# Binding a BetI-type repressor protein across charged and hydrophobic surfaces

The target, a BetI-type transcriptional repressor C-terminal domain-containing protein from the Brucella/Ochrobactrum group, posed a mixed chemical problem. Its helices set glutamates and arginines beside hydrophobic side chains, so a binder had to cover nonpolar surface without stranding charges. All structures and binding outcomes here were predicted, and none was measured.

Target sequence: MARWSDQGERQAIADETRDAVLDTIFNQWREIRTSGVSAEDALDGLTEGLLAAVASLITTVTVPERREAMPRLAANRLIHQFKITRERGLDPHD

Starting 86-residue minibinder: MRWRPTRSVLRRLAQGLRLYATIRRGVLRLHRLAQAAEDPDSEAGILKQPMPPDRGELERLLDGFRDRWVARFLAREAALDAARRA

Folding the sequences together gives this model.
Amino acid sequence: MARWSDQGERQAIADETRDAVLDTIFNQWREIRTSGVSAEDALDGLTEGLLAAVASLITTVTVPERREAMPRLAANRLIHQFKITRERGLDPHD
Amino acid sequence: MRWRPTRSVLRRLAQGLRLYATIRRGVLRLHRLAQAAEDPDSEAGILKQPMPPDRGELERLLDGFRDRWVARFLAREAALDAARRA
């Protein structure tokens, strides 16, 4: 029961965060597109920025003695998200 | 002559702070789950060792994260403005 409840709350946190990030990405794309930057350059810069932000956040909240292990764990979780996205198609649950 | 943020810069700052608020809330919720986890190998329990055990310390780290982002964001916008004027 407690384990099942923890997974549900973790998923809710992930969903809320995904939605907030996507809202921010769309607003940023609108700003960048208006400034005349190509869509390819805008996507490349936004993707690199998101990866840098994830790394910075994870490092910030990870105690120093565990930081060396976190890149691999985070990469494995990203691979998992690609698998989920592929199984649900390009437009996962709204 | 000191640089001052434009309305557009301030709007993007506010947007970033709203995103940060969502992230902060999520991290603190994850921390609560990790500290309450009885099974260290559960998905919540595996977060217990990497995260600071003290909630106050985590909050201070998150405050620092926000402050560093704000400082970097404003510094970058000031530099872009200076480059456009040169």

Each mutant was made from, and compared with, the best binder so far, called the parent.

## Contacts of binder helices 1 and 3

The computed result for p.Gln15Leu + p.Arg29Asp + p.Leu58Asp was far weaker binding. Binder Gln15 had been peripheral, but Arg29 had formed salt bridges with target Glu9 and Glu16, and Leu58 had rested on target Val61. No reliable complex emerged. Aspartates beside acidic and nonpolar surfaces were plausible liabilities, though neither was tested alone.

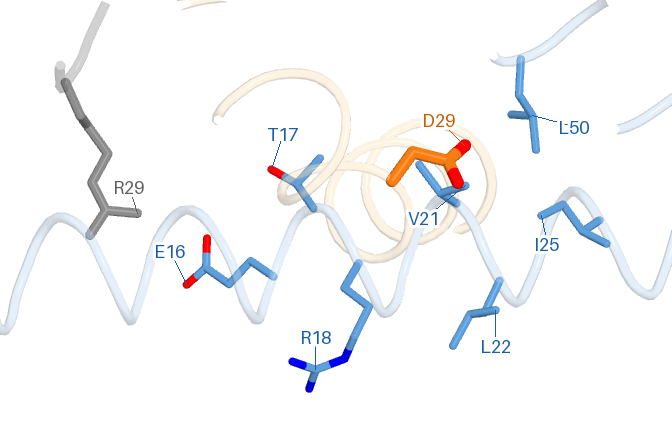
The p.Arg29Asp site, overlaid on the parent's pose near target Glu16, Thr17 and Val21, with the old side chain gray, the new orange and target residues blue. The close-ups each come from a single predicted structure, whose polar contacts are dashed; only those that persist from model to model count as bonds in the text.

When introduced, p.Arg12Ser + p.Leu30Phe + p.Phe65Thr greatly impaired predicted binding. Binder Arg12 had only grazed target Glu31, whereas Leu30 had packed against target Ile13, and Phe65 against target Ser56, Leu57 and Thr60. The mutant could not be placed confidently, perhaps because threonine covered too little of that patch or phenylalanine crowded Ile13.

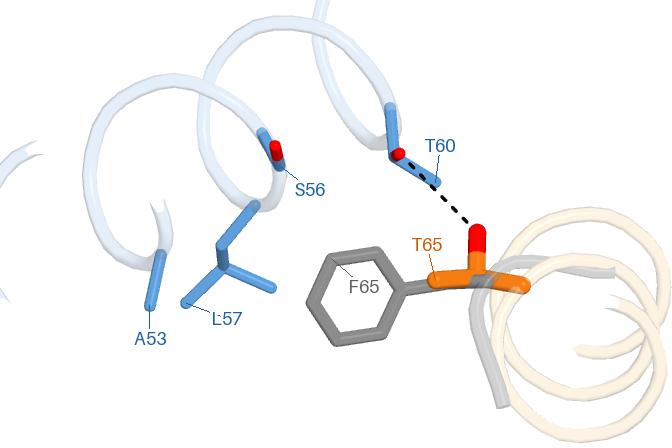
The p.Phe65Thr site beside target Ala53, Ser56, Leu57 and Thr60.

With p.Leu33Ile, predicted binding stayed about level. Either isomer at binder position 33 lay against target Asp6 and Glu9, suggesting that this contact tolerated a shift in branching. The parent was kept.

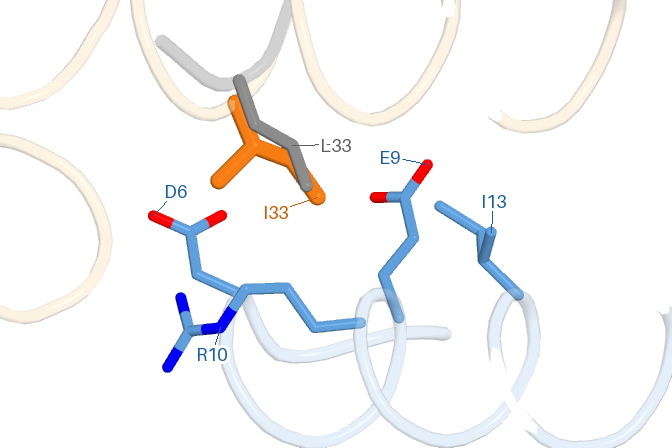
The p.Leu33Ile site beside target Asp6, Glu9, Arg10 and Ile13.

Weaker binding was computed for p.Gln15Met + p.Arg29Glu + p.Leu62Ser, and its pose was uncertain. Besides altering peripheral binder Gln15, it again put an acid where Arg29 had faced target glutamates, and it removed Leu62, which had covered target Val61. Charge repulsion or lost packing could each have contributed.

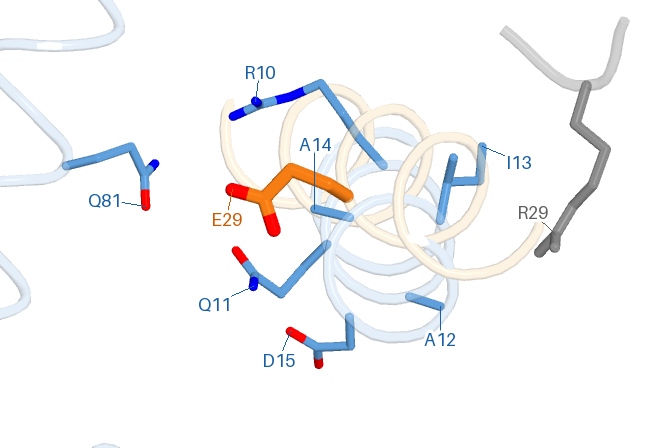
The p.Arg29Glu site, overlaid on the parent's pose near target Arg10, Ile13 and Asp15.

Introducing p.Arg25Ser had little effect on predicted binding. Binder Arg25 had only brushed target Glu16, so little seemed lost when serine made no lasting contact. The mutation was not retained.

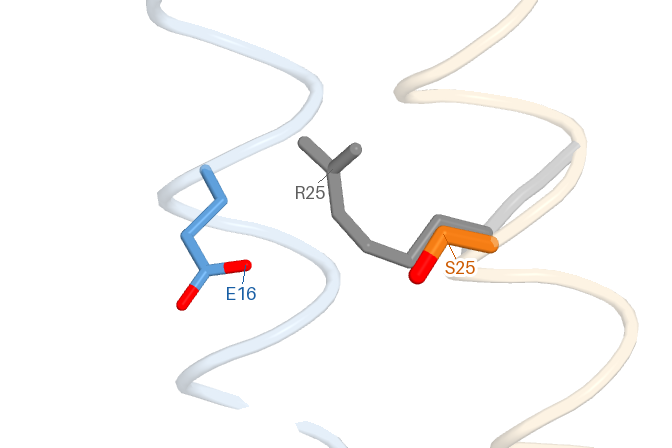
The p.Arg25Ser site near target Glu16.

## Binder helix 2 and the surface around target Thr60

Predicted binding also stayed put with p.Glu43Arg + p.Arg68Lys. The binder lost the salt bridge from Glu43 to target Arg10 and the hydrogen bond from Arg68 to target Thr60. New packing, of binder Pro50 on target Arg66 and binder Met51 on target Val61, may have compensated. The starting design remained the parent.

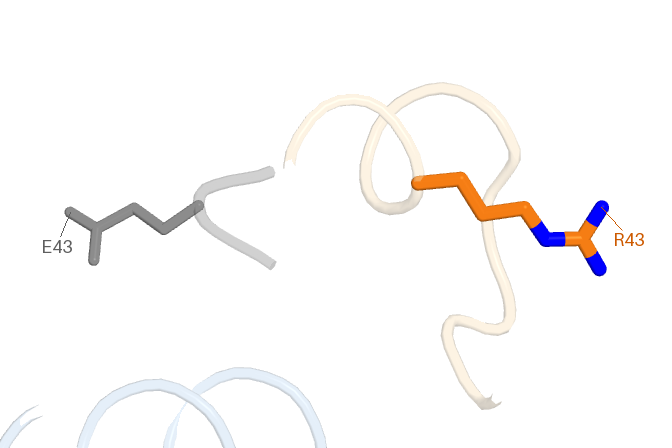
The p.Glu43Arg site, with the parent overlaid on the new pose and no target residue near enough to draw.

For p.Arg29Gly + p.Gln49Lys + p.Leu61Arg, the computation gave tighter binding, making this the new parent. Binder Leu61 had scarcely reached target Thr60; arginine packed against it and hydrogen-bonded to the backbone of target Thr60 and Thr62, despite nearby target Arg67. Binder Lys49 lay against the like-charged target Arg66, which glutamine had only skimmed, and binder Thr22 gained contact with target Glu16. Gly29 gave up the arginine's salt bridges, so these were evidently dispensable in this combination. The backbone bonds offered an attractive explanation, but no mutation was isolated.

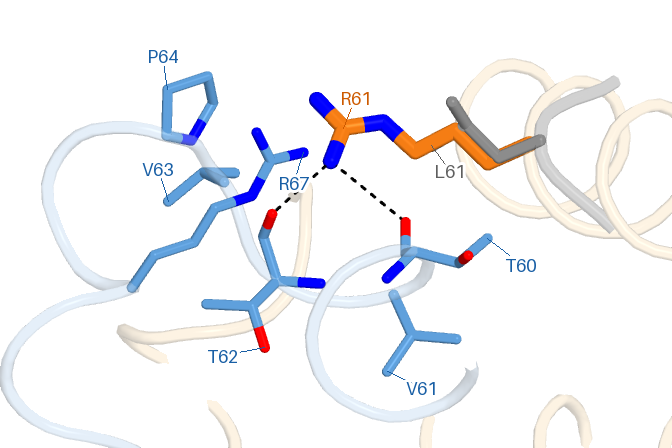
The p.Leu61Arg site beside target Thr60, Thr62 and Arg67.

On its own, p.Pro50His improved predicted binding and was carried forward. Like proline, binder His50 made a backbone hydrogen bond with target Val63 and touched target Met70, but its larger ring also reached target Thr62, Arg66 and Leu73. Farther off, target Trp4 gained packing from binder Leu30 and Leu33 and a hydrogen bond from binder Glu43. The benefit may have come from either region.

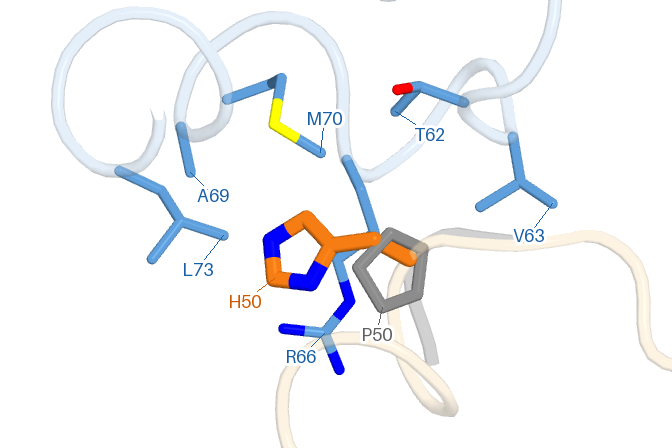
The p.Pro50His site beside target Val63, Arg66, Met70 and Leu73.

## Around target Trp4

Predicted binding went down with p.Glu43Asp. In this parent, binder Glu43 had hydrogen-bonded to target Trp4 and formed salt bridges with target Arg10 and Arg77. Aspartate kept the charge but only grazed Trp4 and Arg77, suggesting that reach mattered. The earlier tolerance of arginine here had come before the Trp4 bond formed.

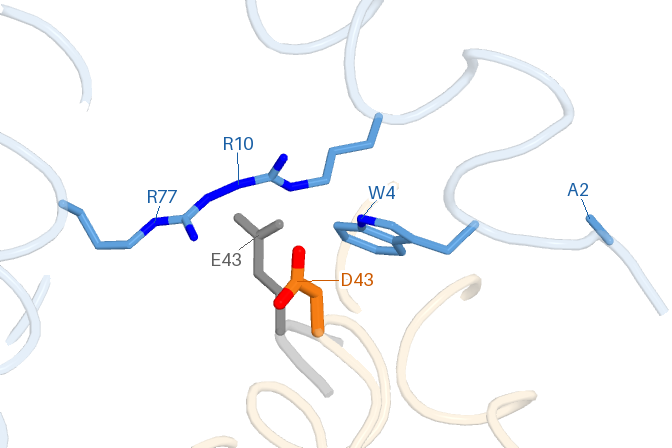
The p.Glu43Asp site among target Ala2, Trp4, Arg10 and Arg77.

The computation for p.Ala34Trp gave weaker binding. Binder Ala34 had lightly touched target Trp4. Tryptophan found no steady partner, and binder Leu30, Leu33 and Glu43 lost their packing or hydrogen bond with Trp4, as though the added bulk had displaced it.

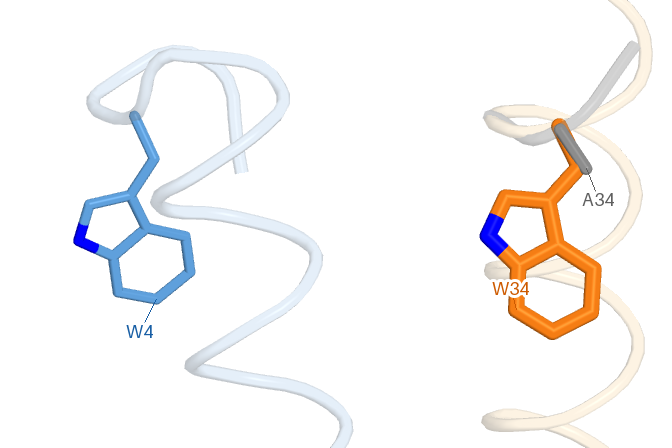
The p.Ala34Trp site near target Trp4.

When introduced, p.Leu47Phe + p.Ala71Arg improved predicted binding, and this mutant became the parent. Binder Phe47 packed on target Trp4 as leucine had, while position 71 made no steady target contact in either form. Binder Leu33 gained backbone hydrogen bonds with target Ser5, and binder Leu30 reached target Arg10, although binder His50 left target Thr62. An aromatic neighbor may have seated Trp4 better, but an indirect contribution from binder Arg71 could not be excluded.

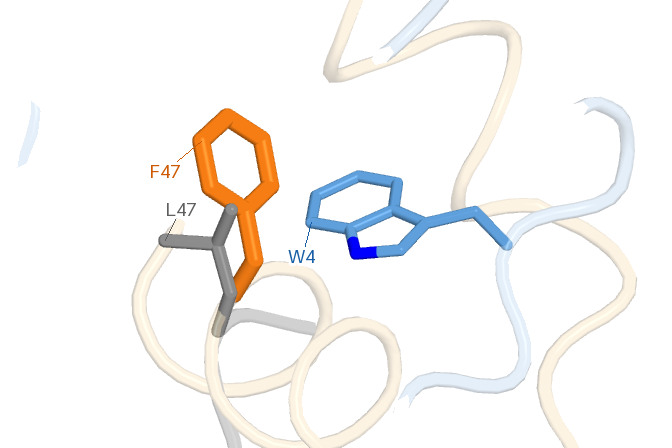
The p.Leu47Phe site beside target Trp4.

With p.Glu43Asn + p.Phe47Met + p.Leu62Tyr, predicted binding fell sharply and no dependable pose was found. The binder gave up the charge that Glu43 had offered target Arg10 and Arg77, the ring of Phe47 against target Trp4, and the compact Leu62 on target Val61. Their separate costs were unresolved.

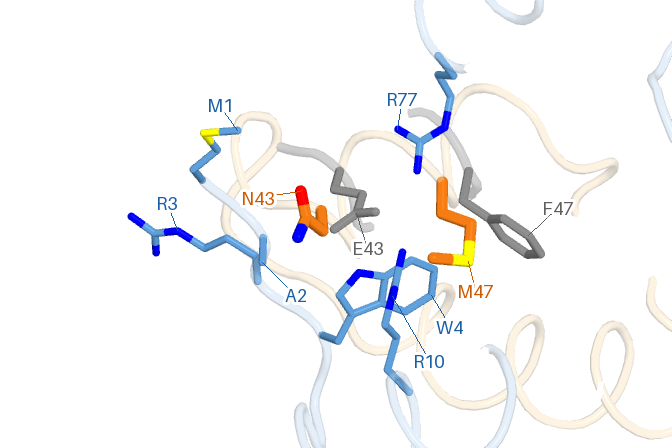
The p.Glu43Asn + p.Phe47Met sites, overlaid on the parent's pose near target Trp4, Arg10 and Arg77.

Far weaker binding was computed for p.Leu33Tyr. Binder Leu33 had nestled among target Trp4, Asp6, Glu9 and Arg10 while its backbone bonded to target Ser5. Tyrosine kept only Asp6, and binder Leu30 and Ala34 also lost Trp4. The ring was probably too large for this space.

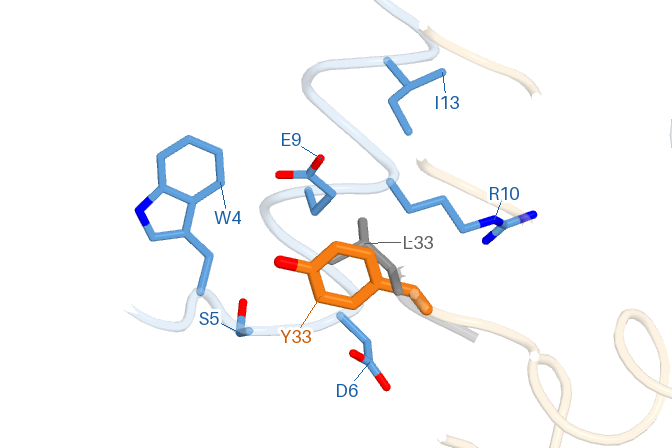
The p.Leu33Tyr site among target Trp4, Ser5, Asp6, Glu9 and Arg10.

Introducing p.Leu33Tyr + p.Ala34Pro + p.Phe65Val severely impaired predicted binding, leaving no credible complex. The tyrosine had already been costly alone. Proline could also have distorted the helix where binder Ala34 met target Trp4, and valine offered target Leu57 less surface than binder Phe65 had.

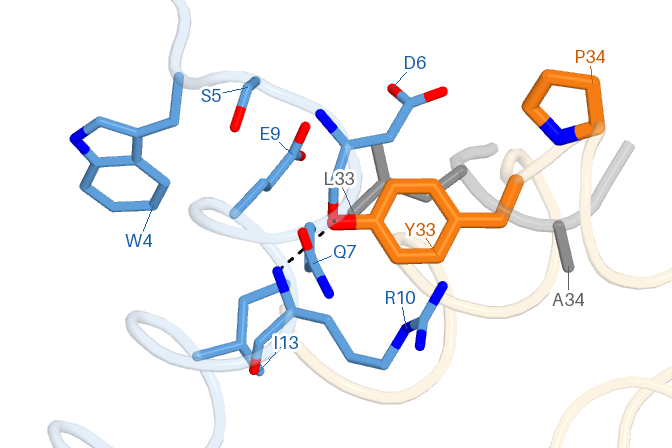
The p.Leu33Tyr + p.Ala34Pro sites near target Trp4, Ser5 and Asp6.

## Along binder helices 1 and 2

Predicted binding dropped steeply with p.Ile23Lys + p.Arg32Met, which could not be confidently placed on the target. Binder Ile23 had packed against target Leu57, and binder Arg32 had paired with target Glu9. Putting charge at a hydrophobic contact and removing it from a salt bridge were both plausible causes.

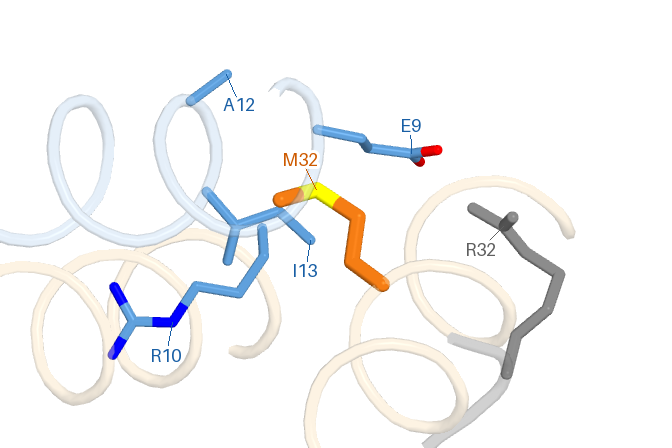
The p.Arg32Met site, overlaid on the parent's pose near target Glu9, Arg10 and Ile13.

The computed outcome for p.Leu33Gln + p.Glu43Met was much weaker binding. Binder Gln33 hydrogen-bonded to target Glu9 and the Asp6 backbone but lacked leucine's contacts with target Trp4 and Ser5. Binder Met43 merely touched target Arg77, without glutamate's salt bridges, and binder Leu30 and Ala34 lost Trp4 too. The new polar bonds apparently could not replace that network.

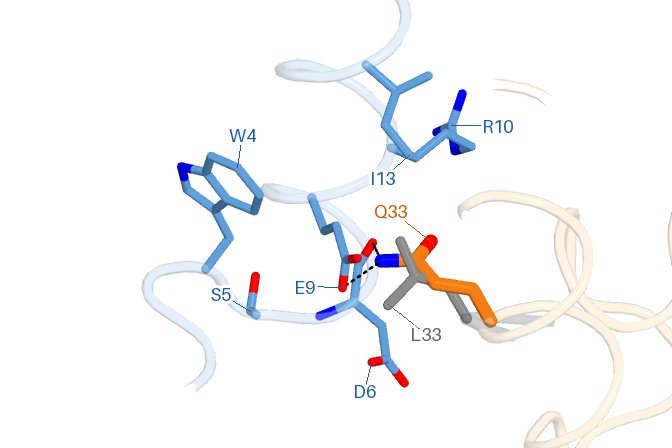
The p.Leu33Gln site near target Trp4, Asp6 and Glu9.

When introduced, p.Arg12Lys left predicted binding about the same and was not kept. Binder Lys12 formed a salt bridge with target Glu31, which arginine had barely reached. The contacts did not explain why this brought no gain.

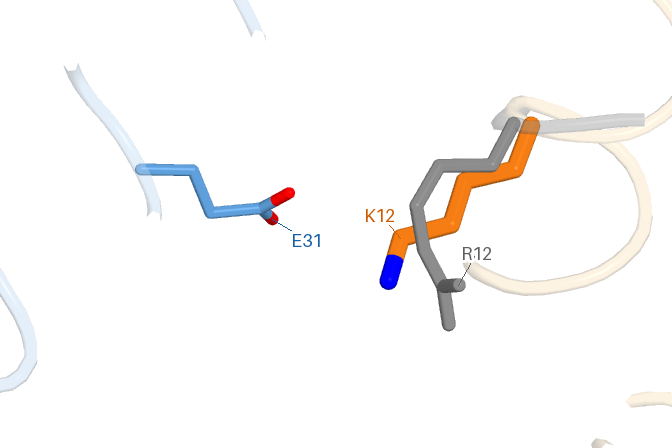
The p.Arg12Lys site beside target Glu31.

With p.Thr22Ile + p.Ala44Phe + p.Phe47Leu, predicted binding went down. Binder Ile22 kept threonine's contacts with target Glu16 and Ala20. Binder Ala44 had touched target Trp4 and made a backbone bond with target Ala2, whereas phenylalanine lay against target Arg10 instead. Binder Leu47 had no steady contact, and Leu30 and Leu33 lost Trp4. Since Leu47 had reached Trp4 in an earlier parent, crowding by Phe44 was a possible cause.

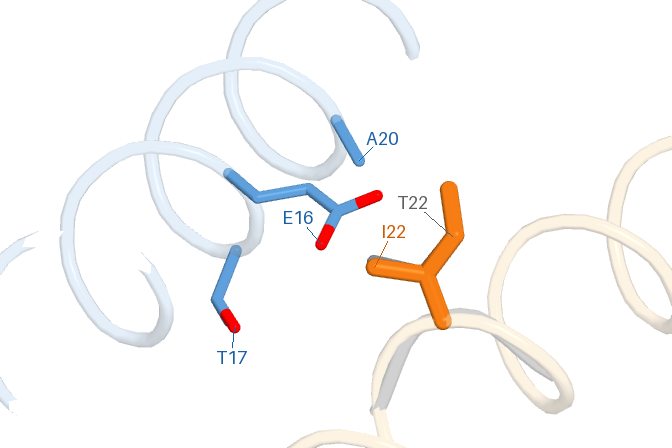
The p.Thr22Ile site beside target Glu16, Thr17 and Ala20.

## The whole interface

The best design carried p.Arg29Gly + p.Leu47Phe + p.Gln49Lys + p.Pro50His + p.Leu61Arg + p.Ala71Arg. It was predicted to bind far better than the starting design, with a confidently modelled interface.

Final sequence: MRWRPTRSVLRRLAQGLRLYATIRRGVLGLHRLAQAAEDPDSEAGIFKKHMPPDRGELERRLDGFRDRWVRRFLAREAALDAARRA

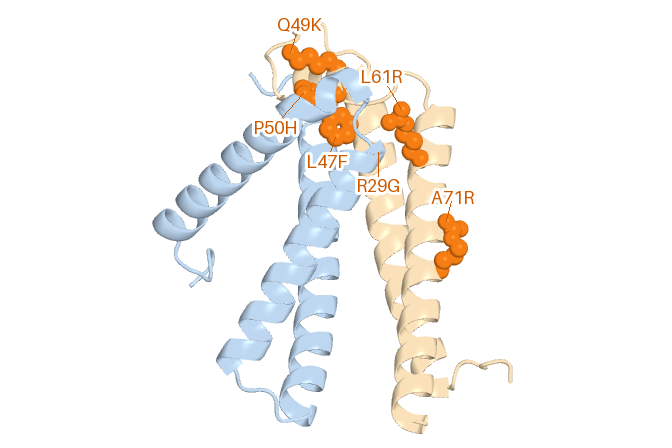
The final complex, with the target pale blue, the binder pale orange and side chains that differ from the start as orange spheres.

The predictions favored enclosing target Trp4 with binder Leu30, Leu33 and Phe47, beside small alanines at 34 and 44. Binder position 43 suited glutamate, long enough to reach target Trp4, Arg10 and Arg77. Single mutations argued against aspartate there and against large aromatics at 33 or 34.

They also favored histidine at binder position 50, against target Arg66, Met70 and Leu73. With support only from combined mutations, they favored binder Arg61 at the backbone of target Thr60 and Thr62, binder Arg32 opposite target Glu9, and hydrophobic cover from binder Ile23 and Phe65 on target Leu57 and from binder Leu58 and Leu62 on target Val61. On the same limited evidence, acids at binder position 29 and polar residues at those hydrophobic contacts were best avoided.